Researcher: The target is a BPM/SPOP BACK domain-containing protein from Glossina.

Target sequence: MYVMHVICSYALEDLKGMCENALDVTLSVEKAAETLVSADLHTATQLKAQSIIFIKTHLTDVMQTQGWQDVIRTHPDLIMEVSRAFAKQINL

Starting minibinder: MSKKEEIKDRAKAFIEALLENVEAFKKLYKKLKKDPNNPELRKTYKAYGKLVEWAFQAFYNFLEENEDEDMEDLEEIFDEIYDEFEEINN

Structure prediction before any mutation:
């Protein structure tokens, strides 16, 4: 995760695409919340969207992780973004 | 925009998101009532209900961090929305 964090910090548009592809390989239930926070912090827009999609797909498992519990305390805006993504899916 | 106004705008955005979530949860509730023995639907309903609970918790945490701001009107709206949610989150 540290290497991806550094790459995302220096990302040009092409490098952001490469980071997102590489991180998609490593995106997991245990790391999803951490990845969302990192993507938001570094303005990695596509990675953030992919993280939200992953969390939506694996919600019941992600919600049980310590990383998710930490985000609830530390990043309420991100919790709201995830919840809105769910709401849009259901309201359609 | 002042810092005080920015915080209030964020609070309003939280309220709007909570309203959207409760509306979606009500739709899911109606689907569950029409197909109550669907195990995937019940699982989704319970998971989304929990996510909505955490969205309310996130707003509460936001209010705790900004307790110096006068948000009493938004807190009243929050309480009304929460009551609507709790009526169906069984």
């Amino acid at each position: 995760m540290y290497v991806m964090h550094v790459i995302c910090s220096y990302a040009l548009e092409d490098l952001k695409g490469m980071c997102e592809n590489a991180l998609d390989v490593t995106l997991s239930v245990e790391k999803a919340a951490e990845t969302l926070v990192s993507a938001d912090l570094h303005t990695a827009t596509q990675l953030k969207a992919q993280s939200i999609i992953f969390i939506k797909t694996h919600l019941t498992d992600v919600m049980q992780t310590q990383g998710w519990q930490d985000v609830i305390r530390t990043h309420p805006d991100l919790i709201m973004e995830v919840s809105r993504a769910f709401a849009k899916q259901i309201n359609l | 925009m002042s810092k005080k106004e920015e915080i209030k705008d964020r609070a309003k955005a939280f309220i709007e998101a909570l309203l959207e979530n409760v509306e979606a949860f009500k739709k899911l509730y109606k689907k569950l009532k029409k197909d109550p023995n669907n195990p995937e639907l019940r699982k989704t309903y319970k998971a989304y209900g929990k996510l909505v609970e955490w969205a309310f918790q996130a707003f509460y945490n936001f209010l705790e961090e900004n307790e110096d701001e006068d948000m009493e009107d938004l807190e009243e709206i929050f309480d009304e929305i929460y009551d609507e949610f709790e009526e169906i989150n069984n």

Modeller: All the structures and binding outcomes here are predicted, not measured.

Researcher: Y48D, A58Q and N61A together in the binder: good idea or bad idea for binding?

Modeller: Bad idea; predicted binding drops sharply. Originally, binder Y48 rests against target F86 and I90, binder A58 against target P76 and I79, and binder N61 hydrogen-bonds to the backbone of target I72. The candidate cannot be placed reliably, so its contacts are unknown. A charge beside hydrophobic residues is a plausible cost, but the swaps can't be separated. The starting sequence remains the working design.

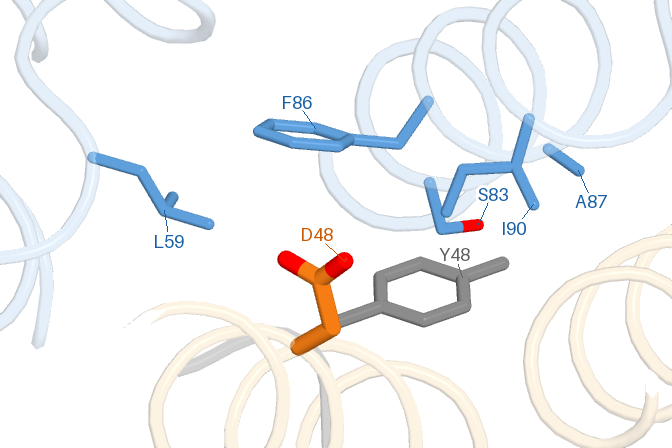
Y48D, with the candidate overlaid on the earlier pose, showing the old side chain in gray, the new in orange, and target residues including F86 and I90 in blue. Each close-up shows one of several predicted models, with close polar atoms joined by dashes; only those that persist from model to model count as bonds in the text.

Researcher: Could L51I weaken the interaction with the target?

Modeller: Unlikely; it is predicted to stay similar. Binder L51, on helix 2, nestles among target L59, W68, S83 and F86. Isoleucine loses W68 but keeps the rest, which seems to be enough hydrophobic contact. L51 stays.

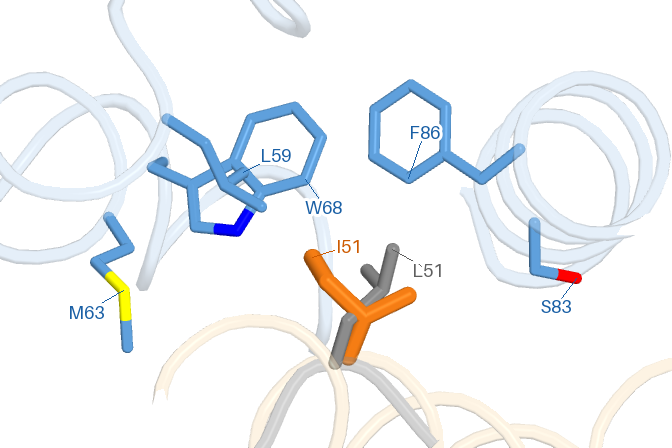
L51I among target L59, M63, W68, S83 and F86.

Researcher: What is the expected binding outcome of A55V?

Modeller: Probably much improved binding. Binder A55, on helix 2, lies against target M80, whereas valine only grazes target I79 and S83. Elsewhere, binder A13 and E23 gain contact with target M80 and N91 respectively, and binder E16 forms a salt bridge with target R84. Binder A58 loses target I79, and binder N61 loses its hydrogen bond. Valine's own contacts don't explain the gain; it may shift the binder so that helix 1 sits better. A55V enters the working design.

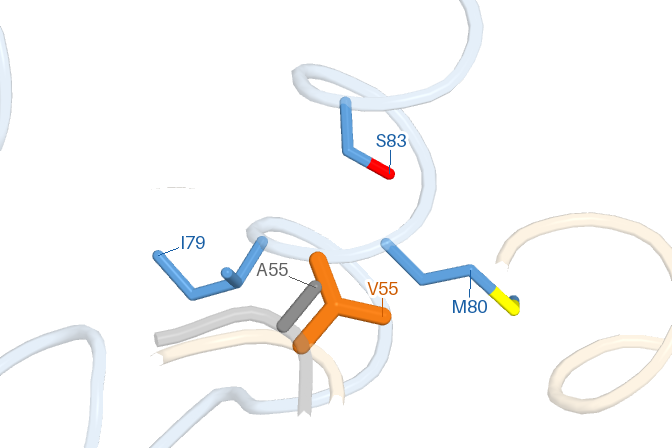
A55V beside target I79, M80 and S83.

Researcher: Is Y48F a good or bad idea for binding?

Modeller: Good idea; predicted affinity rises greatly. Without its hydroxyl, the ring keeps target F86 and I90 and adds A87, suggesting that this patch prefers a wholly nonpolar partner. Binder T44 picks up target F86, binder L51 trades target F86 for V82, and binder V55 settles against target I79, although helix 1 gives up some contact. Y48F is carried forward.

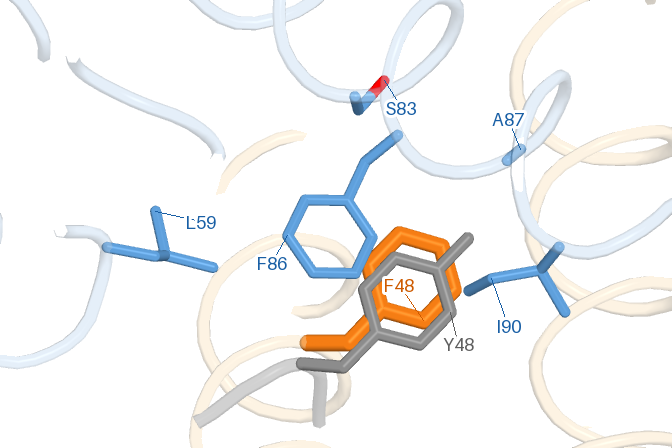
Y48F near target F86, A87 and I90.

Researcher: Could the binder swap I77G weaken the interaction?

Modeller: Unlikely; modelled binding is about the same. This position is on helix 3, and neither residue makes lasting contact with the target. Glycine can destabilize a helix, but no clear cost appears here. The swap isn't kept.

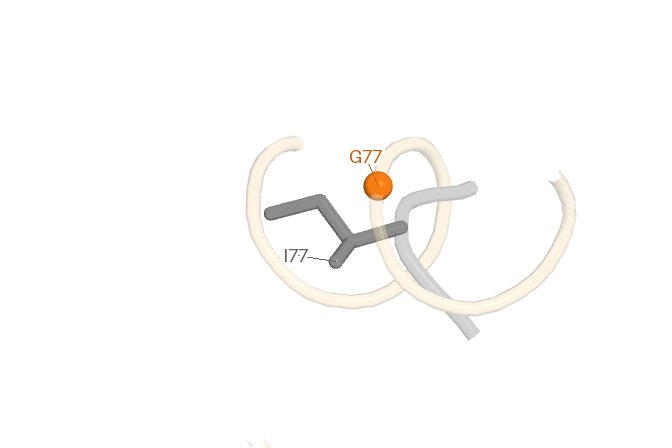
Binder swap I77G, with no target residue near enough to draw.

Researcher: What is expected from A13S, A24S and K27P together?

Modeller: Probably diminished binding. All lie on helix 1. Binder S13 keeps alanine's contact with target M80. Binder S24 hydrogen-bonds to target N91 and the A87 backbone, but loses alanine's contact with target I90. Binder K27 hydrogen-bonds to the backbone of target N91, a residue proline hardly reaches, and binder L28 also loses target I90. Proline may distort the helix, though its effect isn't isolated. The working design is unchanged.

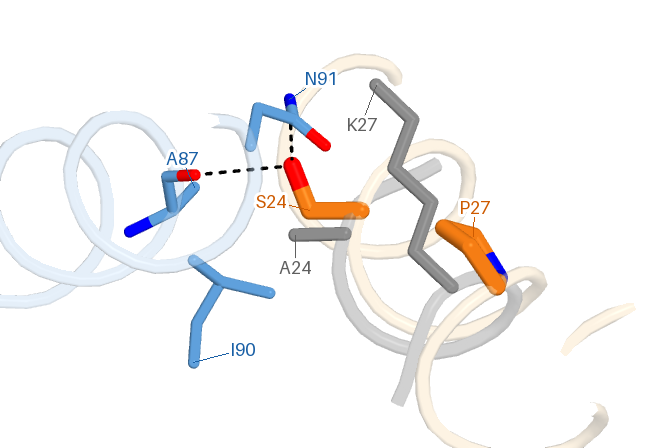
A24S and K27P beside target A87, I90 and N91.

Researcher: E16R, L28W and F48A: good idea or bad?

Modeller: Bad idea; computed binding falls steeply. Binder E16 only brushes target R84 in the working design, and arginine brings a like charge up against it. Binder W28 makes less contact with target I90 than leucine does. Removing the binder's F48 ring gives up target F86 and A87 and leaves little contact with I90. Repulsion and lost packing could both contribute. None is kept.

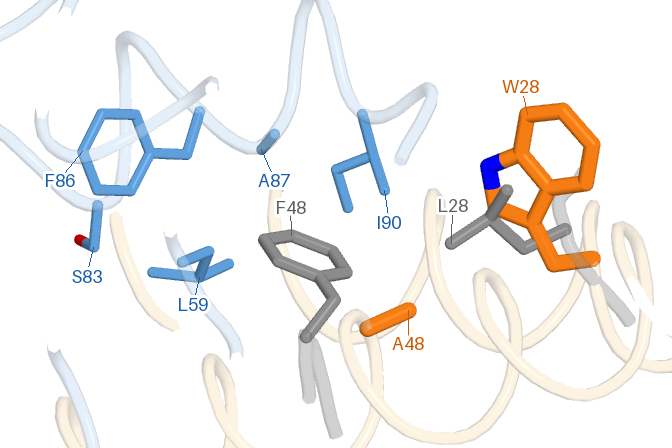
F48A and L28W near target F86, A87 and I90.

Researcher: Could A13L weaken binding?

Modeller: Unlikely; the prediction is much the same. Alanine and leucine at this helix 1 position both meet target M80, and the larger side chain finds no new partner. Binder A13 stays.

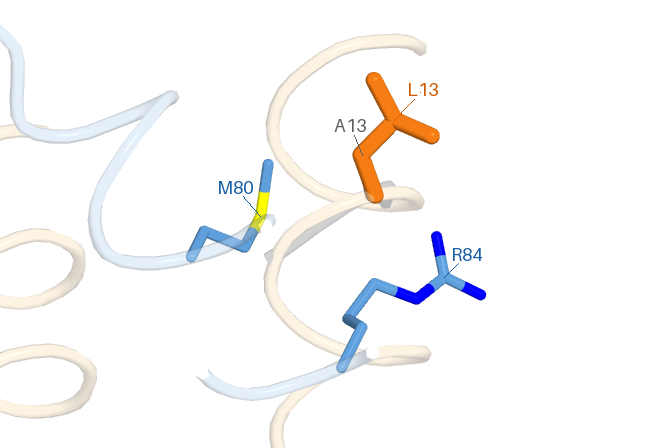
A13L beside target M80 and R84.

Researcher: What outcome is expected for A17S, N21Q and V55I?

Modeller: Probably unchanged binding. Binder A17 touches target M80 and R84; serine keeps the first and hydrogen-bonds to the second. Binder Q21 preserves asparagine's hydrogen bond to target S83 and also reaches R84. Binder I55 keeps target M80 but loses I79. With contacts also shifting near the target's C-terminus, gains and losses may cancel. The candidate is set aside.

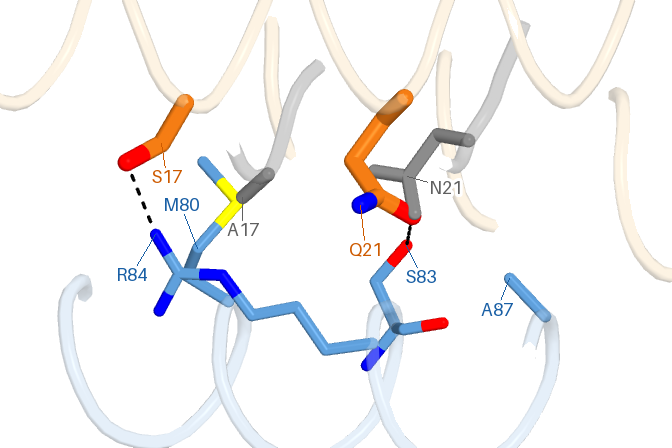
N21Q and A17S among target M80, S83, R84 and A87.

Researcher: Good idea or bad idea: K50F?

Modeller: Bad idea; predicted binding is far weaker. Lysine and phenylalanine on helix 2 both lie against target M63, so that contact doesn't explain it. Elsewhere, binder K43, N21 and E23 lose packing against target T60, S83 and N91 respectively, while binder F14 and L51 gain contacts. The rigid ring may alter how the binder sits, but that is uncertain. K50 stays.

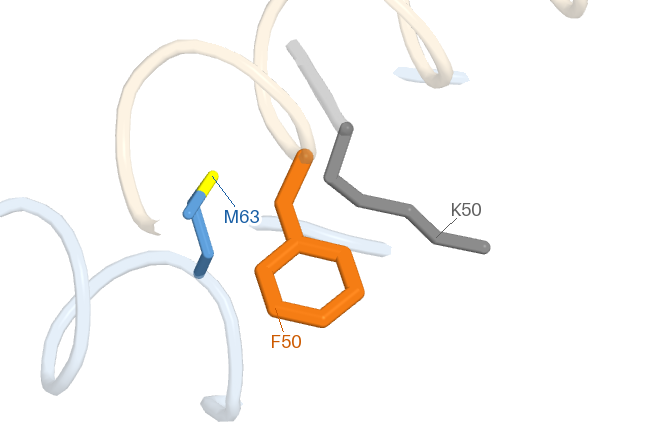
K50F beside target M63.

Researcher: Could A17V, E23V and K27I weaken the interaction?

Modeller: Yes, they are predicted to weaken it. Binder V17 keeps target M80 but loses R84, and binder V23 scarcely reaches target N91, which glutamate rests against. Binder I27 touches target I90 and N91 but lacks lysine's hydrogen bond. Lost polar contact and the poorer helix formation of beta-branched residues are both possible causes. None is carried forward.

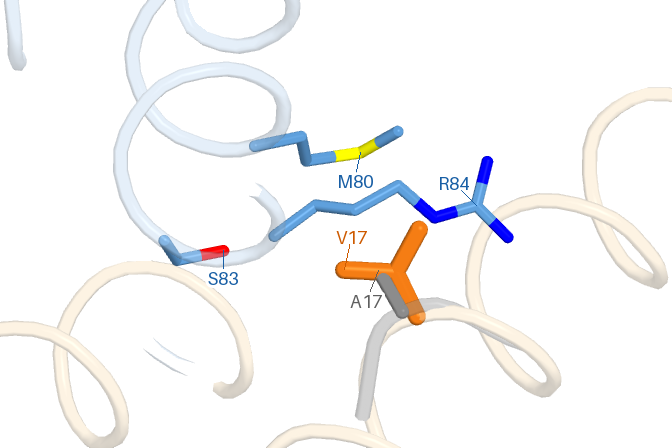
A17V near target M80, S83 and R84.

Researcher: What is the expected outcome of W54T?

Modeller: Probably little change in binding. Binder W54, on helix 2, spans target M63, W68 and I72, while threonine reaches only I72. The large ring apparently contributes less than its footprint suggests. The working design stays as it is.

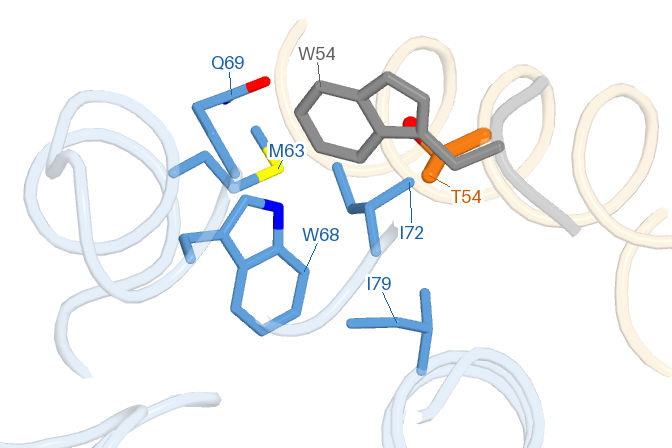
W54T near target M63, W68 and I72.

Researcher: And E20V, good idea or bad?

Modeller: Bad idea; modelled binding drops. Binder E20, on helix 1, forms a salt bridge with target R84, and its backbone hydrogen-bonds to target N91. Valine loses both and only skims target A87 and N91, suggesting that a negative charge is useful here. E20 stays.

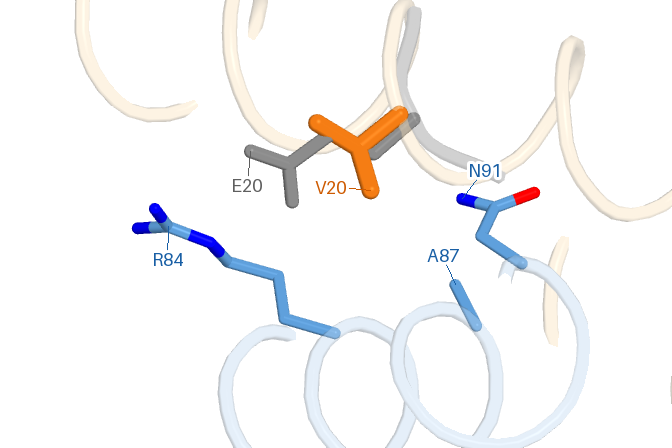
E20V beside target R84, A87 and N91.

Researcher: Could V55Y weaken the interaction?

Modeller: Yes, a large loss is predicted. Binder V55 fits against target I79 and M80, whereas tyrosine meets S83 instead. Binder A17 also loses target R84, and binder E20 and E23 lose contacts with target N91. Since valine beats alanine and isoleucine is tolerated alongside other swaps, the site seems to have room for a medium side chain but not this ring. V55 stays.

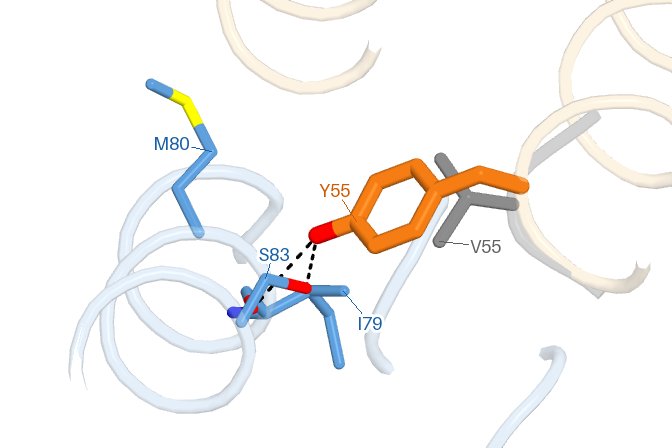
V55Y near target I79, M80 and S83, with the old binder overlaid on the new pose.

Researcher: What should we expect from A13N?

Modeller: Probably unchanged binding, by the prediction. Asparagine touches target M80 just as alanine, serine and leucine do, so this binder position appears tolerant of both size and polarity. The swap isn't adopted.

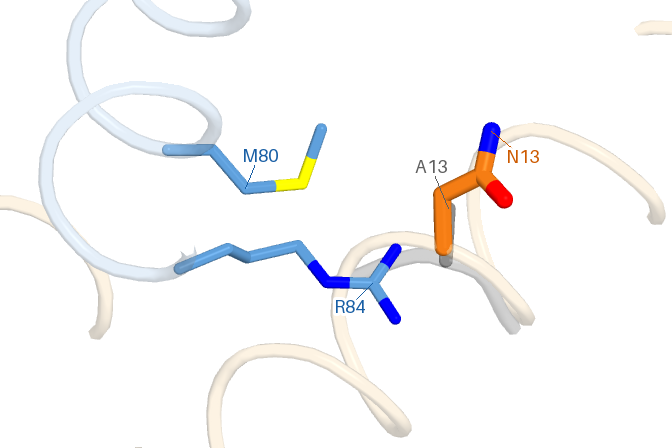
A13N beside target M80 and R84.

Researcher: F14Y, W54T and A58N together: good idea or bad idea?

Modeller: Good idea; predicted affinity rises. On helix 1, binder Y14 keeps phenylalanine's contact with target M80 and adds a hydrogen bond to target D77. On helix 2, binder N58 rests against target P76, which alanine only grazes, while binder T54 again keeps just target I72. W54T alone changes little, so the new contacts may account for the gain, but neither F14Y nor A58N is isolated. All three enter the working design.

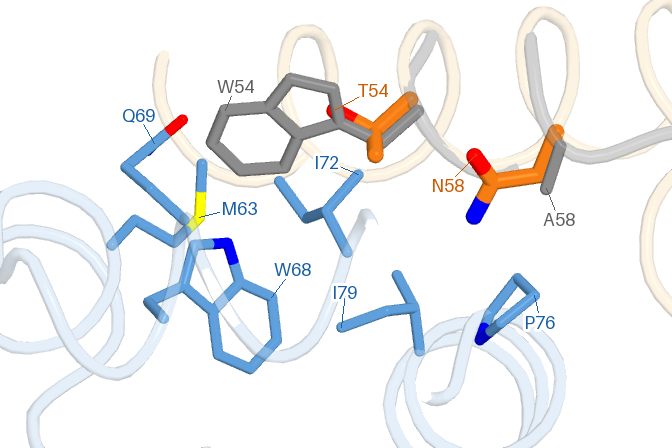
W54T and A58N near target M63, W68, I72 and P76.

Researcher: Which design is best overall?

Modeller: The one carrying F14Y, Y48F, W54T, A55V and A58N. It is predicted to bind far better than the start, with a confidently modelled interface.

Its sequence: MSKKEEIKDRAKAYIEALLENVEAFKKLYKKLKKDPNNPELRKTYKAFGKLVETVFQNFYNFLEENEDEDMEDLEEIFDEIYDEFEEINN

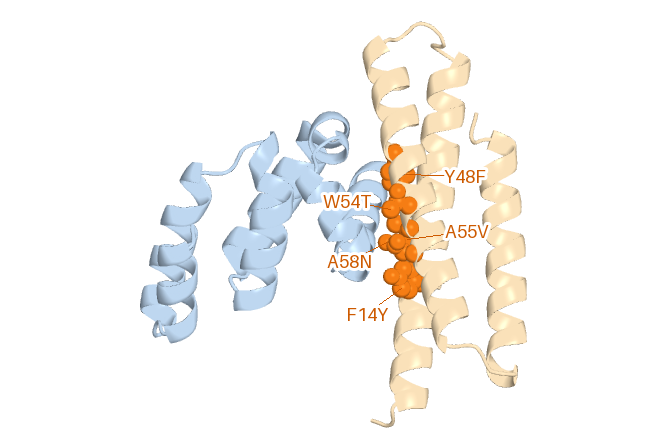
The final complex, with the target pale blue, the binder pale orange and side chains that differ from the start as orange spheres.

Researcher: What does this target want from a binder?

Modeller: The predictions favor two helices combining well-fitted nonpolar side chains with polar contacts. The clearest gains are on binder helix 2: phenylalanine at 48 against target F86, A87 and I90, and valine at 55 against target I79 and M80. They also favor keeping lysine at binder 50, while binder 51 accepts leucine or isoleucine and binder 54 needs no large ring.

On helix 1, they favor glutamate at binder 20 facing target R84, and leave binder 13 fairly free. Combined swaps lend less certain support to binder Y14 by target D77, binder A24 and K27 by target N91 and, back on helix 2, binder N58 by target P76.

They disfavor the binder swaps V55Y, K50F and E20V. From combinations only, they also caution against losing the ring at binder 48, putting a positive charge beside target R84, or placing proline in helix 1.